# Fv variants against a putative Fis-like DNA-binding protein from Nevskiaceae

The target is a putative Fis-like DNA-binding protein from Nevskiaceae.

Target sequence: MDDYFSSLNGHAPAELYEMILGQIEPPLLRATLRYCDHNQSRAAEMLGLNRATLRKKLRQHRITAKPEH

Starting design, an antibody Fv numbered sequentially along each chain: VH: QVQLVQSGGGVVQPRRSLRLSCAASGFTFSSYLMHWVRQAPGKGLEWVAVINDYGDETYYADSVKGRFTVSRDNSKNTLYLQMNSLRAEDTSVYYCAREIVLVLSSGYSQYFMDTWGQGTLVTVSS VL: QPVLTQPPSASGSPGQRVTISCSGSSSNGGIYNFNWYQQLPGTAPKLLIYSNSNRASGVPDRFSGSKSGTSASLAISGLQSEDEAVYYCAAIDTNIQTPAVFGGGTKLTVL

Structure prediction before any mutation:
């Protein structure tokens, strides 16, 4: 977090909350998918999201849902 | 200071290859999606490619699909564009750009390119 | 694939207000969130407006953006000679294979 604020050149963006969610969601989604062996239904349940919402977020961040084996 | 510094351009003959580099500094490179955008002399901007933060999802404009490959090395904070089978119409200034994603409470996201490199000229001529 | 159409040129006198349009063609269920980029002669594009109407950091408040349906508009009030540039509207849509598109650009001349 402190390193992120340093990259703002001393300017707080008007959409800081939304920008930080854009930074936090990719690693959260990937870690949850990895834990669930890339089962999207299990990952959605664990995250408290419906499956459609999880798929939308993966598309928005351009995250592959394929198994890593 | 968020900065993108480009290199690797030049003059090259048709059907040859060239690799462009875009070195990032002042931000966590591995957390951002990156784009390539080009501009032919006297013409408008043309989107070329995007790569996700992990580097395993890529998308290309139809005009370059099958010939160009975008890649990244997150350990070196560097974005690449491998351009194969170059044609005269590929002559352009090539820009790299960082994408910002805003995640809205509505569940929608918004996207824009907030930081651009200085541009690298590629000239394809016989 | 959305197509973004801009007039090729626009002009105004110092102090005047100029509006540059950007018309989107119909697209497969996409929601247009328009961005505007300014390109001064010999330089890289610079983000001017994001998310239809938000000014990027350091952009004067005489620049404003708006959206109506599938069309966007950039307005420049209090026109100054340094505003002479090419202005591009753009959109990014993650629902299609070609997720980013630019309009053809509008060359603004300050008379």
């Amino acid at each position: 977090m402190d390193d992120y604020f340093s990259s703002l050149n001393g300017h707080a963006p008007a959409e800081l909350y939304e920008m930080i969610l854009g930074q936090i969601e990719p690693p959260l989604l990937r870690a949850t998918l990895r834990y669930c062996d890339h089962n999207q239904s299990r990952a959605a349940e664990m995250l408290g999201l419906n499956r459609a919402t999880l798929r939308k977020k993966l598309r928005q961040h351009r995250i592959t849902a394929k198994p890593e084996h | 200071q968020v900065q993108l510094v480009q290199s690797g351009g030049g003059v090259v003959q048709p059907r040859r290859s060239l690799r462009l580099s875009c070195a990032a500094s002042g931000f966590t490179f591995s957390s951002y999606l990156m784009h390539w955008v080009r501009q032919a002399p006297g013409k408008g901007l043309e989107w070329v490619a995007v790569i996700n933060d992990y580097g395993d999802e890529t998308y290309y404009a139809d005009s370059v699909k099958g010939r160009f490959t975008v890649s990244r090395d997150n350990s070196k904070n560097t974005l690449y564009l491998q351009m194969n089978s170059l044609r005269a119409e590929d002559t352009s200034v090539y820009y790299c750009a960082r994408e910002i994603v805003l995640v809205l409470s509505s569940g929608y996201s918004q996207y824009f390119m907030d930081t651009w490199g200085q541009g690298t000229l590629v000239t394809v001529s016989s | 694939q959305p197509v973004l159409t801009q007039p090729p040129s626009a002009s105004g006198s110092p102090g005047q207000r100029v509006t540059i349009s950007c018309s989107g063609s119909s697209s497969n269920g996409g929601i247009y969130n328009f961005n505007w980029y300014q390109q001064l002669p010999g330089t890289a594009p610079k983000l001017l407006i994001y998310s239809n109407s938000n000014r990027a950091s350091g952009v004067p408040d005489r620049f404003s953006g708006s959206k109506s349906g599938t069309s966007a508009s950039l307005a420049i009030s209090g026109l100054q000679s340094e505003d002479e540039a090419v202005y591009y509207c753009a959109a990014i849509d993650t629902n299609i294979q070609t997720p980013a598109v630019f309009g053809g650009g509008t060359k603004l001349t300050v008379l």

Structures and outcomes here are all computed: a structure prediction model's interface score, not an assay, decides how each variant is labelled.

## 1. VH V103I/G107F

The binder with VH V103I/G107F is predicted to underperform the running best, which at this point is the starting design. Both mutations sit in CDR-H3. In the starting design, V103 pairs with the target's E18 through a backbone-to-backbone hydrogen bond, while its side chain packs against the target's L21 and E25. G107 uses its own backbone to hydrogen-bond the target's K56 and Q60. In the variant, neither I103 nor F107 is placed with confidence. Both new side chains are larger, F107 greatly so, and crowding is a possible reason. The pair is made together, so this variant cannot divide the blame. The starting design stays the running best.

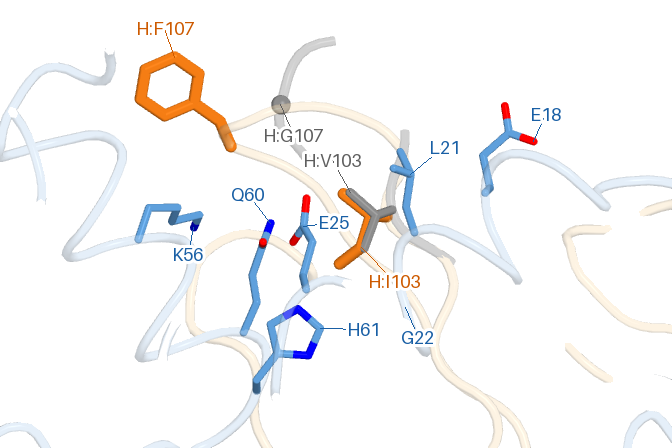
Close-up of VH V103I and G107F, with the old side chains in gray, the new ones in orange and the target's residues, including E18, L21, E25, K56 and Q60, in blue. Throughout, dashed lines are the polar contacts of just the one model drawn; the description keeps to bonds found in a majority of the models.

## 2. VL T98P

Introduced into the binder, VL T98P gives a predicted affinity that is improved. Residue 98 lies in CDR-L3 and has no lasting contact with the target, either as threonine or as proline. The changes appear around it: VL T94 and VL P99 now pack against the target's R62, while the salt bridge between VH E99 and that same arginine disappears. Proline restricts the backbone, so the mutation perhaps acts indirectly, by favoring a loop shape that suits its neighbors. The contacts alone do not prove this. The variant becomes the running best, and P98 is carried forward.

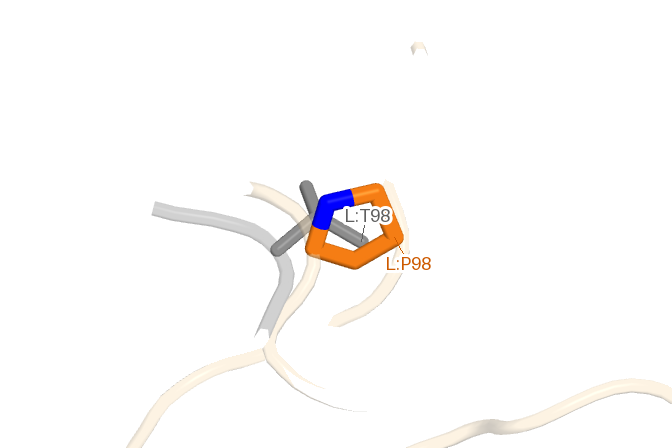
Close-up of VL T98P, where no target residue is close enough to be drawn.

## 3. VH N52K

Summary for VH N52K: a large predicted setback. N52 is in CDR-H2, where its side chain hydrogen-bonds the backbone of the target's R62. The model finds no dependable position for K52, so that bond can no longer be counted on. Lysine is longer than asparagine and brings a positive charge close to the target's R62 and R30, both also positive. Repulsion may contribute, though the loss of a compact, neutral, polar side chain could matter as much. The running best keeps N52.

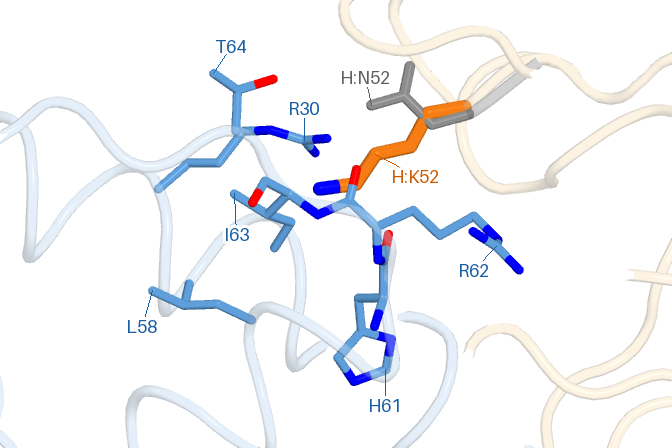
Close-up of VH N52K, laid onto the earlier design's pose, with the target's R30, H61, R62 and T64 among the residues drawn.

## 4. VH L104M

VH L104M may render the binder, relative to the running best, about equally potent at binding the target, by prediction. L104 belongs to CDR-H3 and packs against the target's E18. M104 packs against the same residue. Leucine and methionine are both nonpolar and similar in size, which probably explains why the exchange costs nothing visible. It gains nothing visible either, so the running best is unchanged and retains L104.

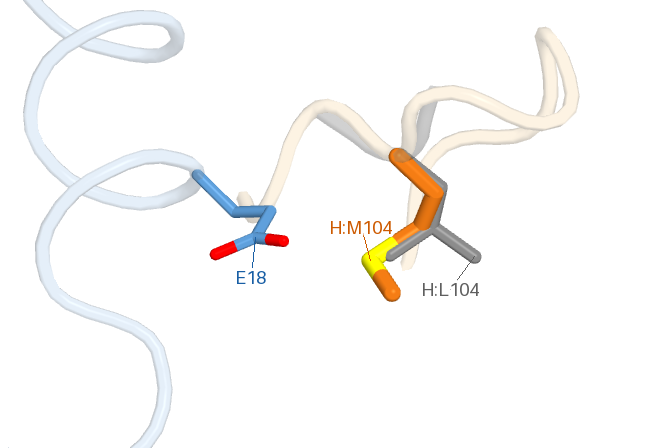
Close-up of VH L104M beside the target's E18.

## 5. VH L33Y

With VH L33Y applied, binding to the target is presumably much reduced. L33, in CDR-H1, packs against the target's R62 in the running best. Y33 has no trustworthy placement, so the packing cannot be assumed to survive. Tyrosine is bulkier than leucine and carries a polar hydroxyl; the likeliest reading is that this site lacks room for it. An aromatic ring beside an arginine is often a favorable pairing, but that general expectation does not carry over here. L33 remains in the running best.

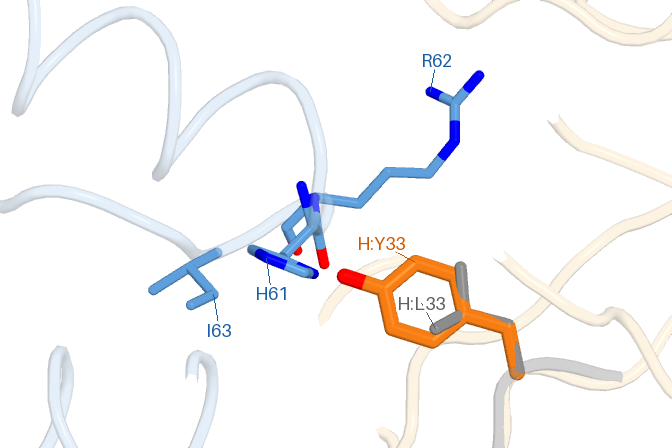
Close-up of VH L33Y, laid onto the earlier design's pose, with the target's H61, R62 and I63.

## 6. VH Y59W/L104N

The binder with VH Y59W/L104N is predicted to underperform the running best. Y59 is in CDR-H2 and packs against the target's R62; W59 does the same, exchanging one large aromatic for another. The visible difference is in CDR-H3, where L104 packs against the target's E18 but N104 only grazes it. Asparagine is shorter and polar, so it offers less nonpolar surface than leucine, or than the methionine tolerated at this position. That makes L104N a plausible source of the loss, but the two mutations are not separated, and Y59W may share in it. Neither is kept.

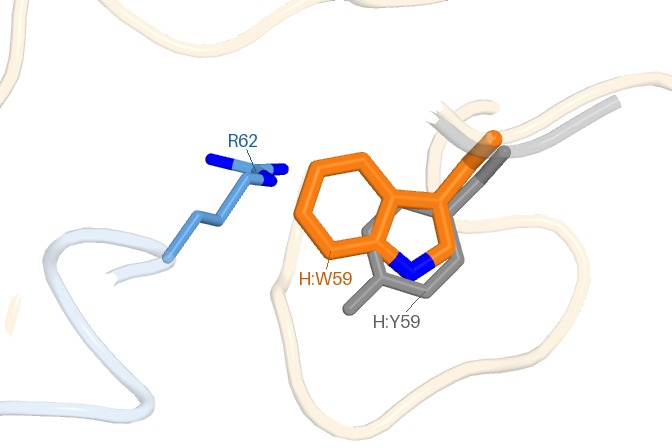
Close-up of VH Y59W beside the target's R62.

## 7. VH N52T/G107M

Introduced into the binder, VH N52T/G107M gives a predicted affinity that is badly compromised. In the running best, the N52 side chain hydrogen-bonds the backbone of the target's R62, and the backbone of G107 hydrogen-bonds the target's K56 and Q60. Neither T52 nor M107 has a reliable pose, so both sets of contacts are in doubt. Threonine is polar but shorter than asparagine and lacks its amide; methionine puts a long side chain where glycine has none. Either change could be harmful, and the combination does not show which one dominates. The running best keeps N52 and G107.

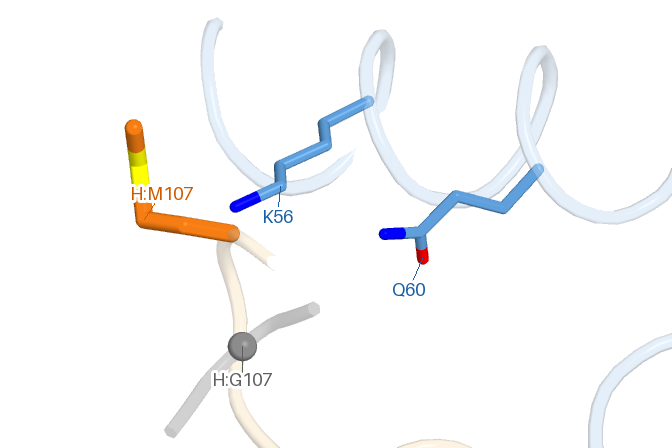
Close-up of VH G107M, laid onto the earlier design's pose, with the target's K56 and Q60.

## 8. VH Y108R

Summary for VH Y108R: a neutral change, as far as the prediction can tell. Y108 is in CDR-H3 and makes only slight contact with the target's K56 and Q60. R108 touches the same two residues just as lightly. Nearby, VH S109 loses its hydrogen bond to the target's Q60, yet the overall result hardly moves. Replacing an aromatic side chain with a positively charged one is a drastic swap, so the indifference probably reflects how little this side chain contributes. The running best retains Y108.

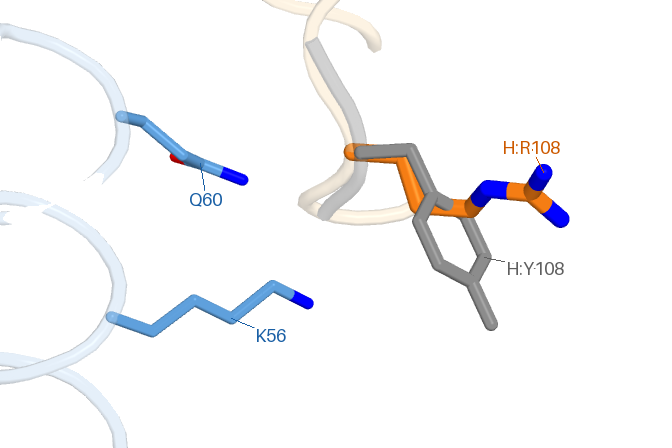
Close-up of VH Y108R with the target's K56 and Q60.

## 9. VH D56G

VH D56G may render the binder, relative to the running best, far less potent at binding the target, according to the model. D56 lies in CDR-H2 and only brushes the target's T64; G56 has no lasting contact at all. The hydrogen bond from VH S109 to the target's Q60 also goes, but the same loss accompanies the neutral Y108R, so it is a poor explanation by itself. Glycine removes both the side chain and its negative charge, and that may matter more than the faint contact suggests. The contacts do not fully account for so large a drop. D56 stays.

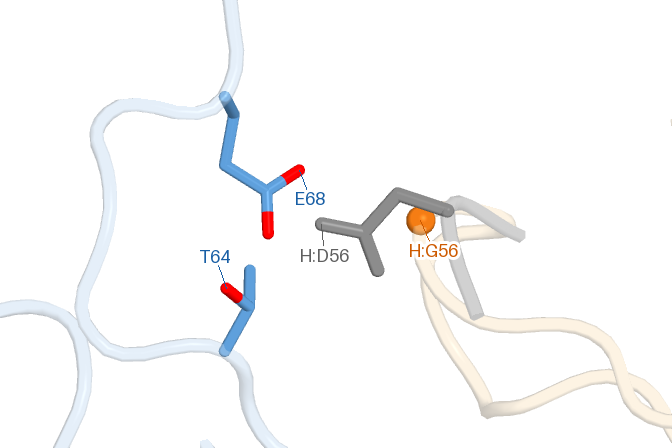
Close-up of VH D56G with the target's T64 and E68.

## 10. VH L33E

With VH L33E applied, binding to the target is presumably much reduced. The starting point is again L33 in CDR-H1, packed against the target's R62. Opposite charges might suggest that a glutamate would pair with this arginine, but E33 is not confidently placed and no such salt bridge is established. A charged side chain is a poor substitute for leucine's nonpolar surface, which may be why the swap fails. Together with L33Y, it shows that neither added bulk nor added charge is favored here. The running best keeps L33.

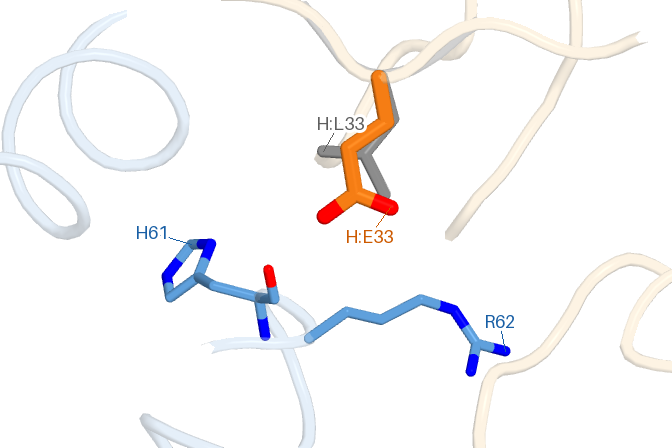
Close-up of VH L33E, laid onto the earlier design's pose, with the target's H61 and R62.

## 11. VH N52W

The binder with VH N52W is predicted to underperform the running best by a wide margin. The CDR-H2 asparagine's hydrogen bond to the backbone of the target's R62 is once more at stake, and W52 has no dependable pose that would preserve it. Tryptophan is much larger than asparagine and mostly nonpolar, so it probably neither fits the space nor replaces the polar contact. N52 is retained.

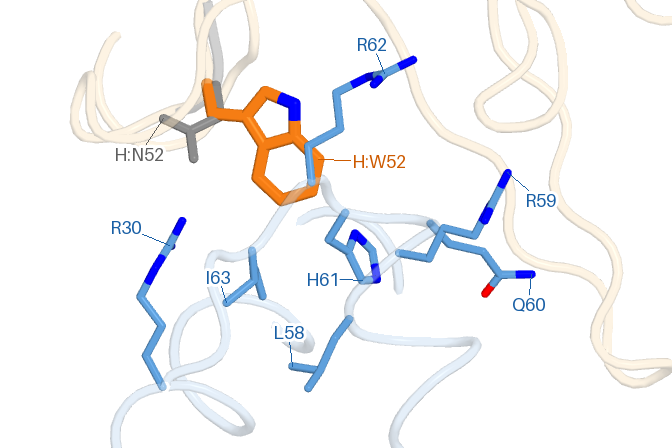
Close-up of VH N52W, laid onto the earlier design's pose, with the target's R30, Q60, H61 and R62 among the residues drawn.

## 12. VH Y108F

Introduced into the binder, VH Y108F gives a predicted affinity that is conserved. F108 grazes the target's K56 and Q60 just as Y108 does. The mutation removes only the hydroxyl of this CDR-H3 tyrosine, which therefore seems dispensable. Since arginine is also tolerated at 108, the position appears permissive rather than specifically aromatic. The running best is unchanged.

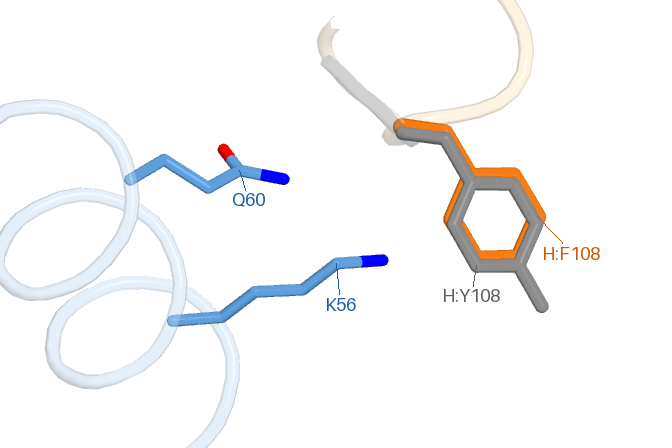
Close-up of VH Y108F with the target's K56 and Q60.

## 13. VH N52D/VL P99Y

Summary for VH N52D/VL P99Y: a large predicted setback. In the running best, N52 in CDR-H2 hydrogen-bonds the backbone of the target's R62, and P99 in CDR-L3 packs against the same residue. Neither D52 nor Y99 settles into a confident position. Aspartate is close to asparagine in size but negatively charged, so nearby arginines might be expected to welcome it; the outcome gives no sign of that benefit. Tyrosine is much bulkier than proline and may disturb the light-chain loop. With both mutations present, their separate effects remain unknown, and neither is carried forward.

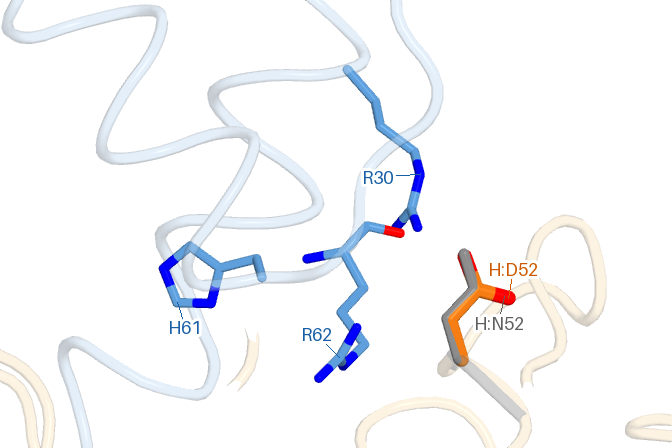
Close-up of VH N52D, laid onto the earlier design's pose, with the target's R30, H61 and R62.

## 14. VH N52Q

VH N52Q may render the binder, relative to the running best, less potent at binding the target, by the model's estimate. Here the new side chain is placed: Q52 keeps the hydrogen bond to the backbone of the target's R62, packs against that residue, and adds hydrogen bonds to R30 and to the backbone of H61. On contacts alone this looks richer, so they do not explain the loss. Glutamine has the same amide as asparagine on a longer side chain, and the extra length may carry a cost that a contact list misses. N52 stays in the running best.

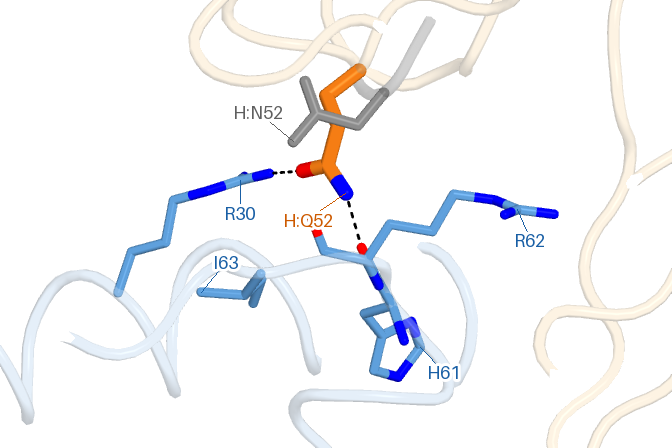
Close-up of VH N52Q with the target's R30, H61, R62 and I63.

## 15. VH V103I

With VH V103I applied, binding to the target is presumably much reduced. This isolates one half of the earlier V103I/G107F pair, now on the running best that contains VL P98. V103 has its backbone pairing with the target's E18 and its packing on L21 and E25; I103 has no confident pose. Isoleucine is just as nonpolar but slightly larger, so a tight fit is the natural inference. The mutation is evidently sufficient to do harm in this background, while the share of G107F stays open. V103 is kept.

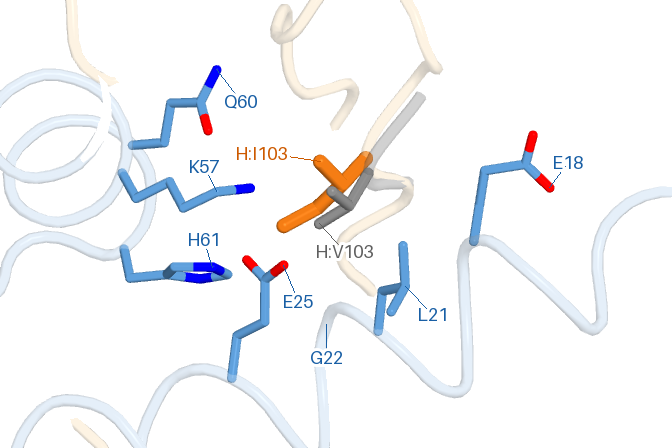
Close-up of VH V103I with the target's E18, L21 and E25 among the residues drawn.

## 16. VH L33A/VL N54K

The binder with VH L33A/VL N54K is predicted to outbind the running best. In CDR-H1, A33 only skims the target's R62, where L33 packed against it. In CDR-L2, N54 hydrogen-bonds the target's E15, while K54 packs on it and forms a salt bridge. Elsewhere, VH E99 regains its salt bridge with R62, VH E57 packs on R62, and VL T94 hydrogen-bonds the backbone of R59; VL P99 gives up its packing on R62. Lysine's positive charge suits the acidic E15, a plausible source of gain, but the mutations are not tested apart. Both are carried forward in the new running best.

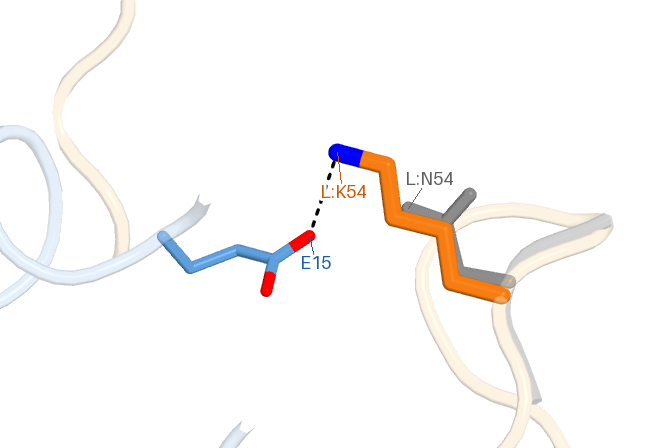
Close-up of VL N54K beside the target's E15.

## Overall best

The overall best is the last variant, which combines VL T98P, VH L33A and VL N54K. It is predicted to be far better than the starting design, with moderate confidence in its interface.

Final design: VH: QVQLVQSGGGVVQPRRSLRLSCAASGFTFSSYAMHWVRQAPGKGLEWVAVINDYGDETYYADSVKGRFTVSRDNSKNTLYLQMNSLRAEDTSVYYCAREIVLVLSSGYSQYFMDTWGQGTLVTVSS VL: QPVLTQPPSASGSPGQRVTISCSGSSSNGGIYNFNWYQQLPGTAPKLLIYSNSKRASGVPDRFSGSKSGTSASLAISGLQSEDEAVYYCAAIDTNIQPPAVFGGGTKLTVL

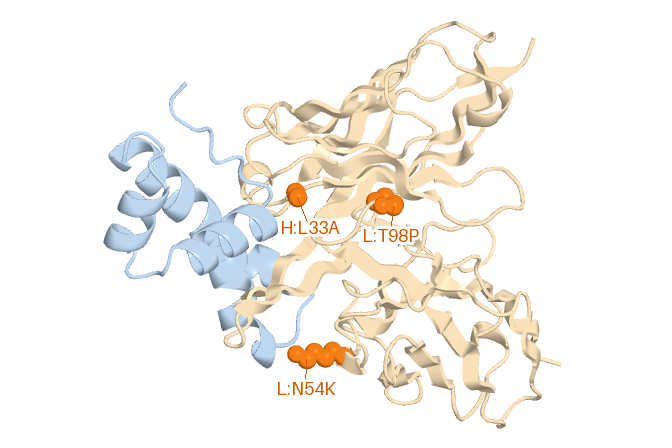
The whole final complex, with the target in pale blue, the binder in pale orange and the side chains that differ from the start as orange spheres.

## What this target wants from a binder

The predictions favor a CDR-H2 that meets the target's basic residues with compact, polar or acidic side chains. N52 is the clearest case: lysine, tryptophan and glutamine each lower the predicted result alone, and threonine and aspartate do so in company. A hydrogen bond to R62 is not enough, as glutamine shows. D56 is also worth keeping, although its contact is weak. In the final model, VH D53 and VH E99 form salt bridges with R30 and R62, but neither residue is varied, so their importance is inferred.

In CDR-H3, V103 appears to need its exact size. Position 104 accepts leucine or methionine, while asparagine is suspect. G107 is best left as glycine until a larger residue is tested alone. Y108 is a freer position. VH I100 and L102 supply nonpolar packing on M19, again untested by mutation.

At VH 33, tyrosine and glutamate are best avoided; alanine is acceptable in the winning pair, though its own effect is unproven. On the light chain, proline at 98 is favored, and a lysine at 54 is a sensible match for the acidic E15, with the same reservation about its partner.